# An Antibody Fv Against a DUF1330 Domain Protein: Questions and Worked Answers

## The target and its site

The target is a DUF1330 domain-containing protein from Pseudomonadota; DUF stands for "domain of unknown function". The sequence used here may be one domain of a longer protein.

Target sequence: MTDRYILVNGKVKPEPDLLKWTAWFEAADRQVARTTCGEYVVSTVFLGEDHSFGEGPPLIFETMVFPLGEWNQQDMNRYSTLEQAKAGHADMVKNWTGGKS

The binder is an antibody Fv, a heavy and a light variable domain, written H: and L:. Its residues are numbered straight along each chain, not by an antibody scheme. Residues without a prefix belong to the target.

Starting binder sequence: VH: QVQLVESGGVVVQPGGSLRLSCAASGFTFSEAIMHWVRQAPGKGLEWVSLIDPRGDEIHYSDSVKGRFTISRDNSKNSLYLQMNSLRTEDTALYYCAKLEPGRYPYDPTLAWGQGTLVTVSS VL: QSVLTQPPSASGTPGQRVTISCSGSSAWDVRMPINWYQHLPGTAPKLLIYSNDKRPSGVPDRFSGSKSGTSASLAISGLQSEDEADYYCAAGVSSILVVFGGGTKLTVL

Computed backbone of the complex, before any changes:
Amino acid sequence: MTDRYILVNGKVKPEPDLLKWTAWFEAADRQVARTTCGEYVVSTVFLGEDHSFGEGPPLIFETMVFPLGEWNQQDMNRYSTLEQAKAGHADMVKNWTGGKS
Amino acid sequence: QVQLVESGGVVVQPGGSLRLSCAASGFTFSEAIMHWVRQAPGKGLEWVSLIDPRGDEIHYSDSVKGRFTISRDNSKNSLYLQMNSLRTEDTALYYCAKLEPGRYPYDPTLAWGQGTLVTVSS
Amino acid sequence: QSVLTQPPSASGTPGQRVTISCSGSSAWDVRMPINWYQHLPGTAPKLLIYSNDKRPSGVPDRFSGSKSGTSASLAISGLQSEDEADYYCAAGVSSILVVFGGGTKLTVL
């Protein structure tokens, strides 16, 4: 079973109804942060699905780095909470502001 | 190569029942997420239902929930759609489809059968 | 109120280049690649473009896709009469569910 979640006032809440989840997912502001670092974008979003598939907290937030105007992933991290995602975004920006890794 | 062959579409009266079948070959059926998608005359594609490989995760569109039942028999490489309490708006070409997982979770595509026509009319 | 909005129709003459647009919501980013399906009446829908701009084997290179921000486009160059079909953009909104645009009926004049 794929575990799905929504954000309500910054809190992660389960939503097992696929159609309700999809409607929320399509309409919601899922962007946590977006920062342009020279030729790259650092983008952090709420994924809405658990990507862990194992024991432990769900991995439902993701930071991704890709070239400005392109679709190629350069770097990626995942997190379980909004607070972790905000901190992870800042760390990724720091790493990519200092140049390519 | 993926092959999907739907069957069982006929003309039925409103309130009737019908079971559609889809025979699969060319891939490991027991590992695939399967869908039913339909197209009513003059309308676009409408997702109907999906079932995961083990039958543990099953979902329906609101338009069919409570009336249609998706099922699978992995030993026969077959997908089914039991349609009860049929309505005229269920008239459509019904497609069996295999989910092709993408490189990333948000990039799936579908591989399709040829469809089987269900006509619900009095 | 679909996430994916397409014009209901498009037209062109043989040899022309035609584009079909697909617009998504502002929450849509690089993580939601667009796929395109060609649907000829009476046949299976055919995957034409995946991952925004990639063609499956057997799809002619006169079909091309692109995506910029929340907007995607299917282009058909050298338009031919057999290109008259319905065209759907689609996206995965989860690992298991694909959603479709409303479709565009392409008429070749």
């Amino acid at each position: 079973m794929t575990d799905r979640y929504i954000l309500v006032n910054g809190k992660v809440k389960p939503e097992p109804d696929l159609l309700k989840w999809t409607a929320w997912f399509e309409a919601a502001d899922r962007q946590v942060a977006r920062t342009t670092c020279g030729e790259y974008v650092v983008s952090t979003v709420f994924l809405g699905e658990d990507h862990s598939f194992g024991e432990g907290p769900p991995l439902i937030f993701e930071t991704m780095v890709f070239p400005l105007g392109e679709w190629n992933q350069q770097d990626m991290n995942r997190y379980s909470t909004l607070e972790q995602a905000k901190a992870g975004h800042a760390d990724m920006v720091k790493n990519w502001t200092g140049g390519k890794s | 190569q993926v092959q999907l062959v739907e069957s069982g579409g006929v003309v039925v009266q409103p309130g009737g029942s019908l079971r559609l079948s889809c025979a699969a070959s060319g891939f490991t059926f027991s590992e695939a997420i399967m869908h039913w998608v339909r197209q009513a005359p003059g309308k676009g594609l409408e997702w109907v239902s999906l079932i995961d490989p083990r039958g543990d995760e099953i979902h329906y569109s609101d338009s069919v929930k409570g009336r249609f039942t998706i099922s699978r028999d992995n030993s026969k490489n077959s997908l089914y759609l039991q349609m009860n309490s049929l309505r005229t708006e269920d008239t459509a070409l019904y497609y069996c489809a295999k989910l092709e997982p993408g490189r990333y979770p948000y990039d799936p595509t579908l591989a399709w059968g040829q469809g089987t026509l269900v006509t619900v009319s009095s | 109120q679909s996430v994916l909005t397409q014009p209901p129709s498009a037209s062109g003459t043989p040899g022309q280049r035609v584009t079909i647009s697909c617009s998504g919501s502002s929450a849509w980013d690089v993580r939601m690649p667009i796929n395109w399906y060609q649907h000829l009446p009476g046949t299976a829908p055919k995957l034409l473009i995946y991952s925004n701009d990639k063609r499956p084997s057997g799809v002619p290179d006169r079909f091309s896709g692109s995506k910029s921000g929340t907007s995607a486009s299917l282009a058909i160059s050298g338009l031919q009469s057999e290109d008259e079909a319905d065209y759907y953009c689609a996206a995965g909104v989860s690992s298991i569910l694909v959603v479709f645009g409303g479709g565009t009926k392409l008429t070749v004049l």

The site combines a helical face (L18, L19, W21, T22, F25, E26), strand residues (R34, S43, V45, E62, M64, F66) and loops (M1, T2, R4, R30, E49, H51, F53, W71). It is therefore a mix of greasy, aromatic surface and charged groups of both signs. Against it, the starting design already sets H:E57 opposite R4, L:R31 opposite E62, and L:V93 and L:L97 against the helix.

Structures and outcomes alike are computed: every gain or loss below is a predicted change in binding, and none has been measured. Each round mutates the best design so far and is compared with it.

## Round 1: H:P105L + L:S95P

Problem: Proline moves out of one loop and into another. H:P105L frees the backbone in CDR-H3, while L:S95P stiffens CDR-L3. Does the pair help?

Solution: No, this is a predicted loss, and the starting design remains the best design so far. H:P105 had no steady target contact, but the backbone of L:S95 hydrogen-bonds to E49. Proline has no backbone N-H to offer, which may contribute to the loss. Neither new side chain is placed reliably, and the two effects cannot be separated.

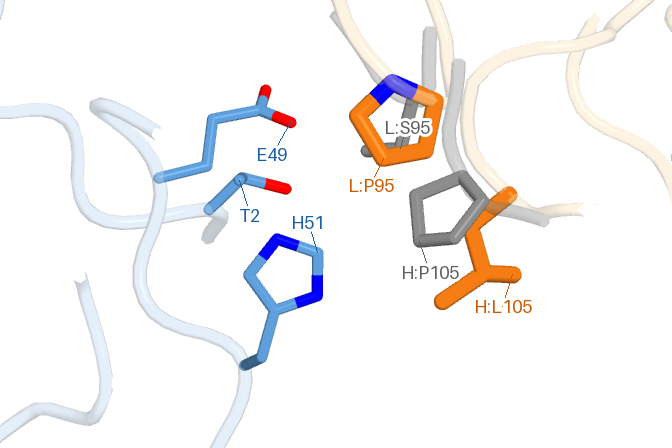
L:S95P and H:P105L laid onto the earlier design's pose, with the old side chains in gray, the new ones in orange, and target residues T2, E49 and H51 in blue. Dashes in these pictures mark polar contacts in a single prediction; a bond that most other predictions lack is treated as absent in the text.

## Round 2: H:E57M + L:S94F

Problem: In CDR-H2, H:E57M replaces an acid with a greasy side chain. In CDR-L3, L:S94F replaces a small polar residue with a large ring. Is more hydrophobic surface what these positions need?

Solution: The mutated binder is predicted to be poorer, so it is set aside. H:E57 had paired its charge with R4 and rested against M1, while L:S94 sat against W21. The model gives no dependable position for either replacement. The big increase in size at L:94 may be hard to accommodate, but the round does not show which mutation does the harm.

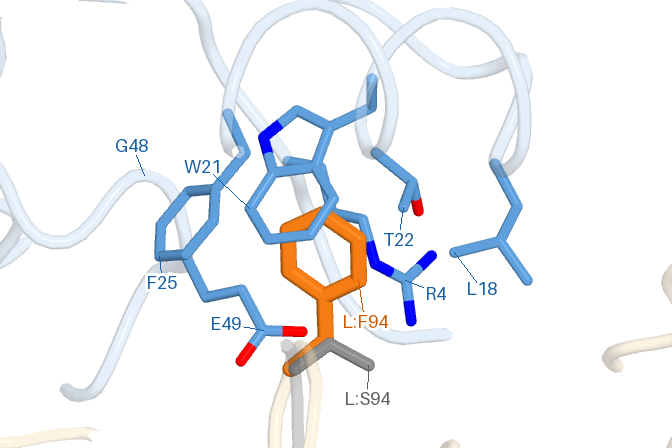
L:S94F laid onto the earlier design's pose, near target residues W21, T22, F25 and E49.

## Round 3: L:W28K

Problem: A large aromatic residue in CDR-L1 becomes a long, positively charged one. Does the interface notice?

Solution: Hardly: the prediction is about level, and the best design so far is unchanged. Neither tryptophan nor lysine makes a steady target contact in this comparison, which probably explains the flat result. A backbone hydrogen bond from neighboring L:A27 to R30 disappears, with no clear predicted cost.

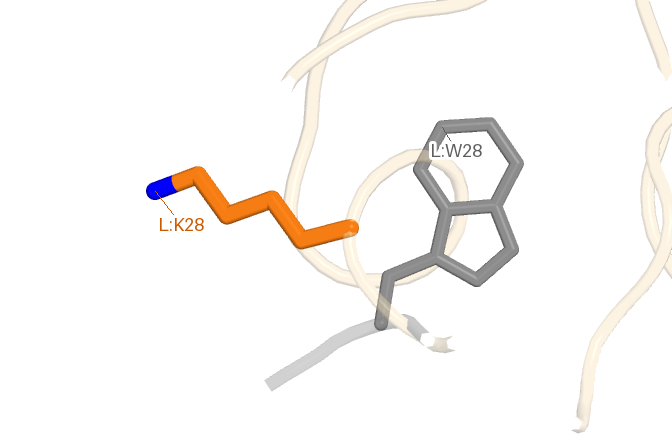
L:W28K in CDR-L1, where no target residue is close enough to be drawn.

## Round 4: H:L50G

Problem: H:L50G strips an entire side chain from CDR-H2. How much was that leucine contributing?

Solution: Little, it seems, since predicted binding stays about the same and the mutation is not carried forward. The leucine made only marginal contact with L18, and glycine makes none. The contacts of L:A27 with R30 and of L:I96 with R4 also drop out of the model, again without a clear penalty.

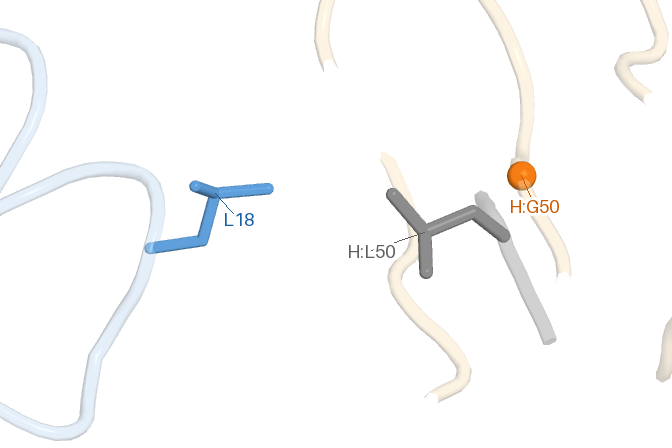
H:L50G in CDR-H2, with target residue L18.

## Round 5: L:P33L + L:S95F

Problem: L:P33L swaps a rigid residue for a flexible greasy one in CDR-L1, and L:S95F puts a large ring in CDR-L3. Can the site use the added bulk?

Solution: Yes, there is a predicted gain, and this double mutant becomes the best design so far. L:P33 touched nothing steadily, whereas L:L33 lies against W71. L:F95 keeps the backbone hydrogen bond to E49 and adds contacts with T2, E49, H51 and F53. The new nonpolar and aromatic contact plausibly accounts for the improvement, though the round does not divide the credit.

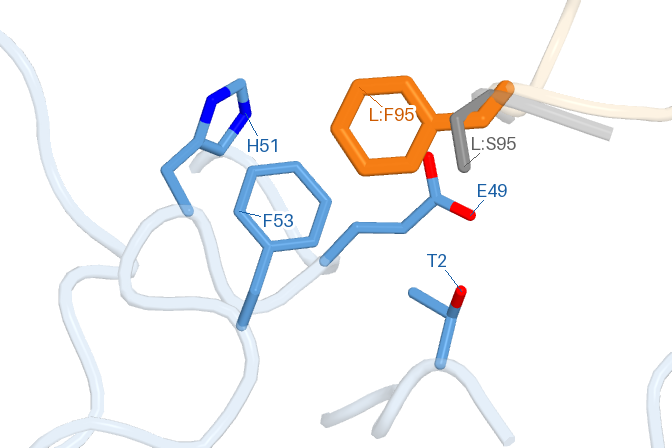
L:S95F in CDR-L3, with target residues T2, E49, H51 and F53.

## Round 6: L:M32I

Problem: Methionine is long and flexible; isoleucine is shorter and branched. Which suits this CDR-L1 position?

Solution: Isoleucine, by a predicted gain that makes this the new best design so far. In the preceding model L:M32 had no steady contact, while L:I32 settles against F25. A compact nonpolar side chain may simply suit that aromatic neighbor better. Nearby, L:W28 now contacts E26 and hydrogen-bonds to its backbone, while L:V93 gives up T22 and E26 and L:A27 loses its bond to R30.

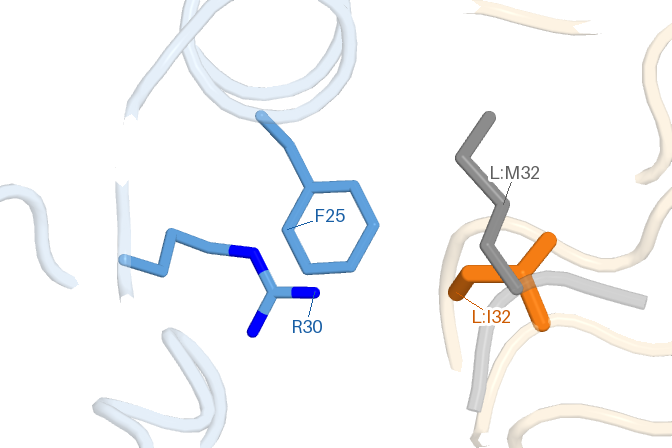
L:M32I in CDR-L1, with target residues F25 and R30.

## Round 7: L:D29H + L:L97F

Problem: L:D29H removes an acid from CDR-L1, and L:L97F enlarges a greasy residue in CDR-L3. Do the two together improve the fit?

Solution: The modelled interface deteriorates, and the best design so far stands. L:F97 holds L18 and T22 and even reaches L19. L:H29 finds S43 and V45, but the salt bridge from L:D29 to R30 is gone. Losing that charge pair is a reasonable suspect, as histidine cannot replace an acid opposite arginine. Contacts made by L:W28 with E26 vanish too, and the paired design leaves the cause open.

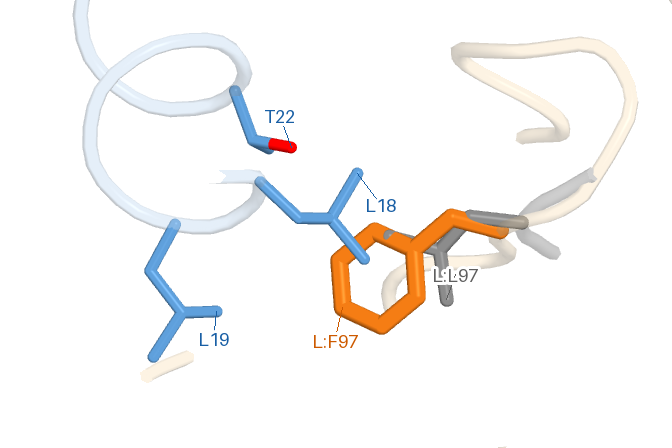
L:L97F in CDR-L3, with target residues L18, L19 and T22.

## Round 8: L:S94R + L:F95V

Problem: Two neighbors in CDR-L3 change at once. L:S94R adds length and positive charge, and L:F95V trims a ring to a small greasy side chain. Can the loop absorb both?

Solution: It cannot, according to the model: the predicted loss is large, and neither mutation is kept. Before the change, L:S94 sat against W21 and L:F95 covered T2, E49, H51 and F53. Neither new side chain has a trustworthy position. Valine offers much less surface than phenylalanine, which may be part of the problem, but the arginine could be equally to blame.

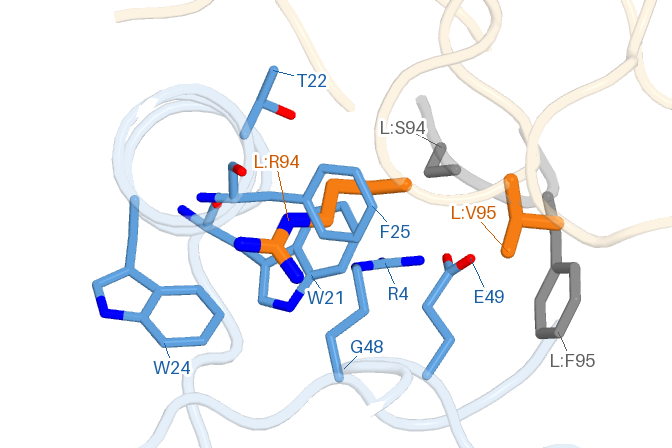
L:F95V and L:S94R laid onto the earlier design's pose, near target residues R4, W21, F25 and E49.

## Round 9: L:R31V + L:F95N

Problem: L:R31V trades a charged CDR-L1 residue for a greasy one, while L:F95N trades a CDR-L3 ring for a small polar group. Does exchanging the two characters work?

Solution: This is another large predicted loss, and the best design so far is retained. L:R31 had formed a salt bridge with E62, hydrogen bonds to S43 and the backbone of E62, and contacts with V45 and M64; valine keeps only V45. L:N95 preserves the backbone bond to E49 but loses the ring's packing. A new contact between L:N52 and W71 does not compensate. The lost charge is a likely contributor, though the shares are unknown.

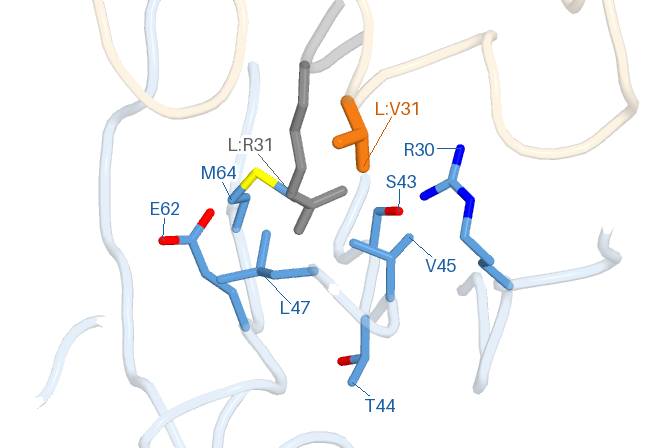
L:R31V in CDR-L1, with target residues S43, V45, E62 and M64.

## Round 10: H:D52N

Problem: Aspartate and asparagine are nearly the same size, but only aspartate is charged. Does CDR-H2 need the charge here?

Solution: Apparently not, as the prediction is essentially unchanged and the best design so far keeps its aspartate. H:D52 had touched M1, and H:N52 has no steady contact. H:Y106 also lets go of F25. M1 is not a charged partner for the aspartate, so it is unsurprising that neutralizing it matters little.

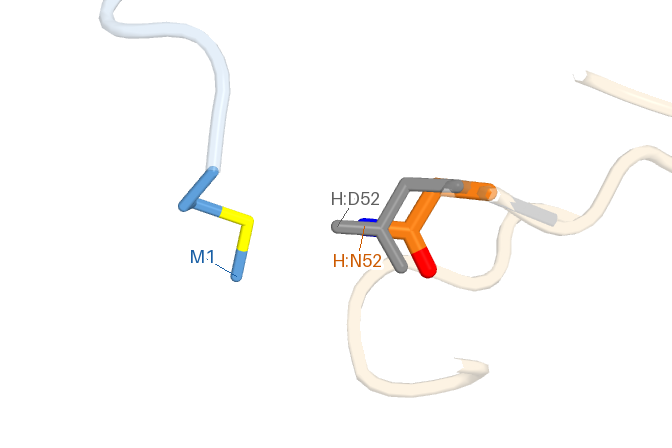
H:D52N in CDR-H2, with target residue M1.

## Round 11: H:Y104A

Problem: H:Y104A cuts a large aromatic side chain in CDR-H3 down to a methyl group. Is the tyrosine dispensable?

Solution: The mutant is a poorer predicted binder, so the tyrosine stays. The contacts only partly explain this: in the model being mutated, H:Y104 merely grazes R78, and alanine reaches nothing. The hydrogen bond from L:W28 to the backbone of E26 is lost as well. The missing aromatic bulk may matter in ways the contacts do not show.

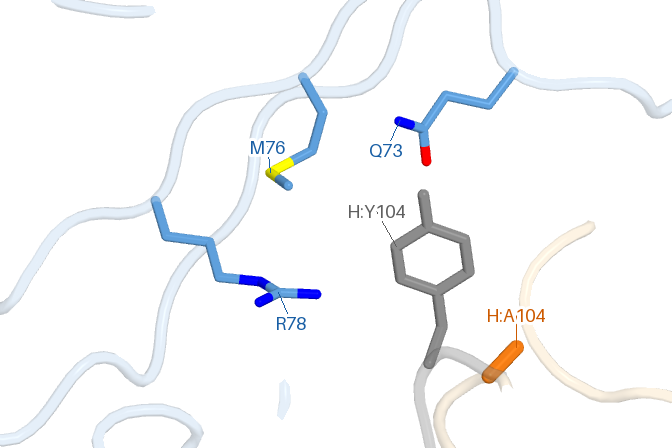
H:Y104A in CDR-H3, with target residues Q73, M76 and R78.

## Round 12: L:W28K + L:R31P

Problem: Two CDR-L1 residues change together: L:W28K turns an aromatic into a cation, and L:R31P turns a cation into a rigid, neutral residue. Can the positive charge be relocated this way?

Solution: The model says no, with a large predicted loss and no change to the best design so far. L:W28 had contacted E26, and L:R31 had bridged to E62 while engaging S43, V45 and M64. Neither replacement is placed with confidence. Proline cannot supply the arginine's charge, a probable factor, but this pair alone cannot assign the damage.

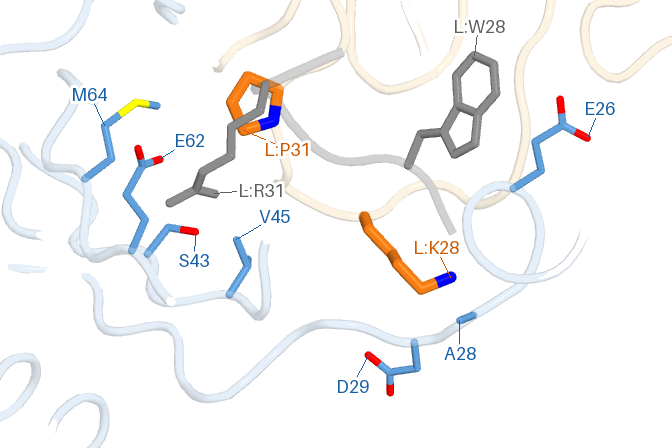
L:R31P and L:W28K laid onto the earlier design's pose, near target residues E26, S43, V45, E62 and M64.

## Round 13: H:E57Y

Problem: H:E57Y, made alone, replaces a CDR-H2 acid with a bulky aromatic. Is a ring an acceptable substitute?

Solution: Far from it: the predicted loss is large, and H:E57 is kept. The glutamate had a salt bridge with R4 and contact with M1, while the tyrosine has no reliable modelled position. The ring's bulk may be difficult to fit here, although the uncertain pose prevents a firmer explanation.

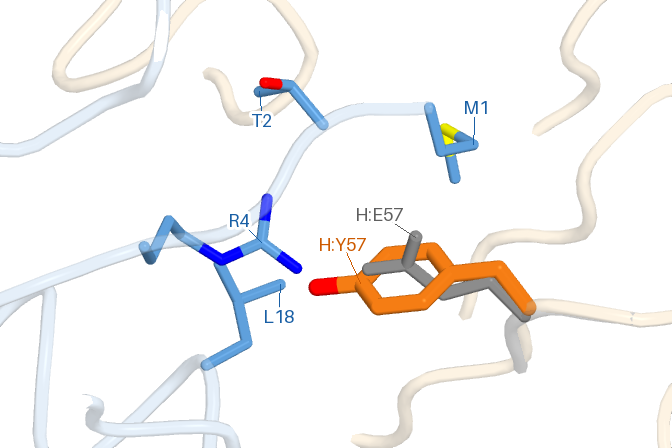
H:E57Y laid onto the earlier design's pose, with target residues M1, T2, R4 and L18.

## Round 14: L:V30E

Problem: L:V30E puts a negative charge in CDR-L1 where a small greasy residue had been. Is that a risk or an opportunity?

Solution: An opportunity: a predicted gain makes this the best design so far. L:V30 had rested against F66 and W71. L:E30 keeps both contacts and adds a salt bridge with R34, so the gain plausibly comes from matching opposite charges without giving up the packing. L:R31 and L:L33 also contact W71 in the new model.

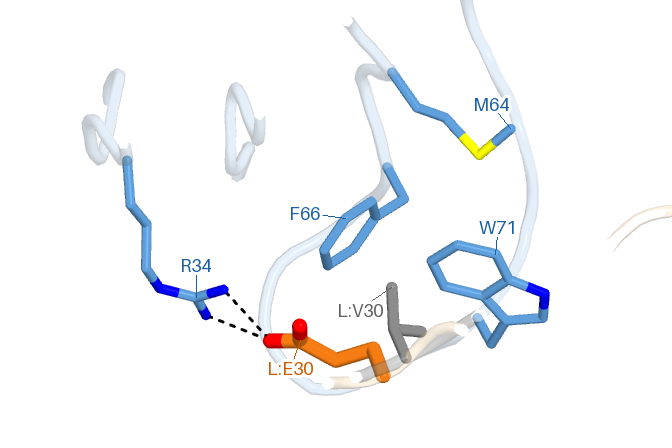
L:V30E in CDR-L1, with target residues R34, M64, F66 and W71.

## Round 15: H:E57T + L:A27L

Problem: H:E57T offers a small, neutral residue in CDR-H2, while L:A27L enlarges a CDR-L1 side chain. Where does the balance fall?

Solution: Close to even: predicted binding is about the same, and the best design so far is not replaced. H:T57 gives up the salt bridge with R4 but touches M1. L:A27 had only light contact around E26 to D29, and leucine has none that is steady. Around them, L:S26 gains a hydrogen bond to E26, L:W28 shifts from E26 to R30, and L:R31 leaves W71. These small exchanges may offset one another.

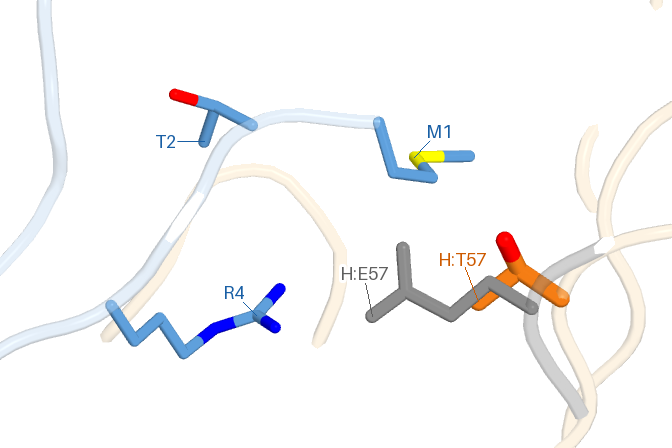
H:E57T in CDR-H2, with target residues M1, T2 and R4.

## Round 16: L:R31N

Problem: Asparagine is polar like arginine, but shorter and uncharged. Is polarity enough at this CDR-L1 position?

Solution: Not in the model, which shows a large predicted loss and leaves the best design so far in place. L:N31 still hydrogen-bonds to S43 and touches V45 and M64, but the salt bridge with E62 and the contact with W71 are gone. L:N52 reaches W71 instead. As the mutation stands alone, the loss belongs to this position, and the missing charge is the likeliest reason.

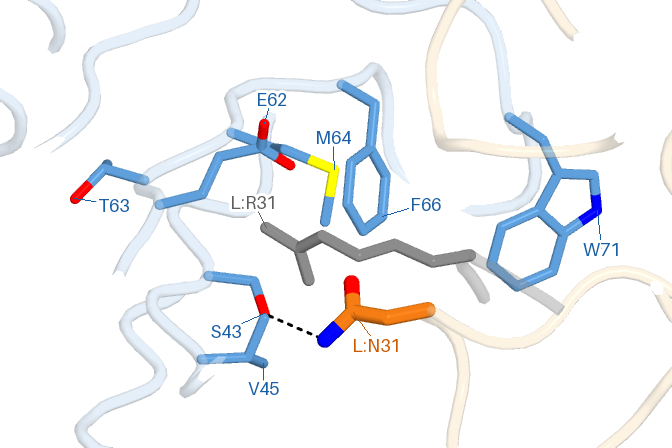
L:R31N in CDR-L1, with target residues S43, V45, E62, M64 and W71.

## The overall best design

The best design overall is the one from Round 14. It carries L:P33L, L:S95F, L:M32I and L:V30E, and is predicted to be a far better binder than the starting design. Its modelled interface is confident.

Final binder sequence: VH: QVQLVESGGVVVQPGGSLRLSCAASGFTFSEAIMHWVRQAPGKGLEWVSLIDPRGDEIHYSDSVKGRFTISRDNSKNSLYLQMNSLRTEDTALYYCAKLEPGRYPYDPTLAWGQGTLVTVSS VL: QSVLTQPPSASGTPGQRVTISCSGSSAWDERILINWYQHLPGTAPKLLIYSNDKRPSGVPDRFSGSKSGTSASLAISGLQSEDEADYYCAAGVSFILVVFGGGTKLTVL

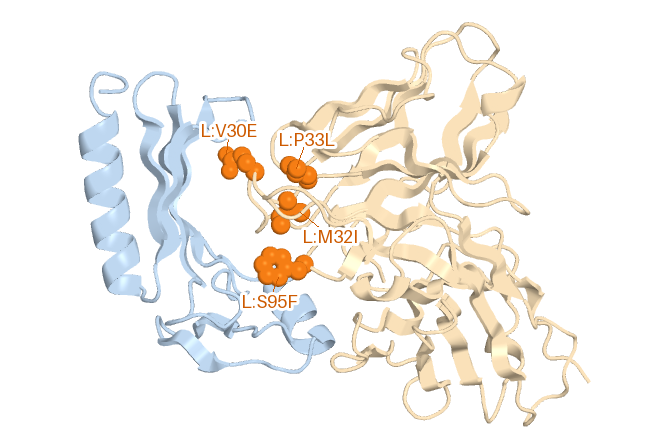
The whole final complex, with the target in pale blue, the binder in pale orange, and the side chains that differ from the start as orange spheres.

## What this target wants from a binder

The predictions favor a light chain that meets charge with charge and greasy surface with compact or aromatic side chains. The clearest requirement is arginine at L:31, facing E62 and S43: asparagine alone brings a large predicted loss, and valine and proline fare as badly in pairs. An acid at L:30 is favored because it can reach R34 while staying against F66 and W71. Isoleucine at L:32 is preferred to methionine beside F25.

At L:95, phenylalanine covers T2, E49, H51 and F53. It arrived together with leucine at L:33, which meets W71, so their shares of the gain are unknown. Proline, valine and asparagine at L:95 all accompany losses, but always with a second mutation. The same caution applies to L:94, where serine is the safer choice over phenylalanine or arginine, and to the acid at L:29 facing R30.

On the heavy chain, the predictions favor keeping tyrosine at H:104 and avoiding tyrosine at H:57. Glutamate suits H:57 opposite R4, yet threonine is tolerated when paired with L:A27L, so that salt bridge may not be essential. H:50 and H:52 appear forgiving, as does L:28 when changed alone in the starting design. For further exploration, those positions look like safer ground than L:31.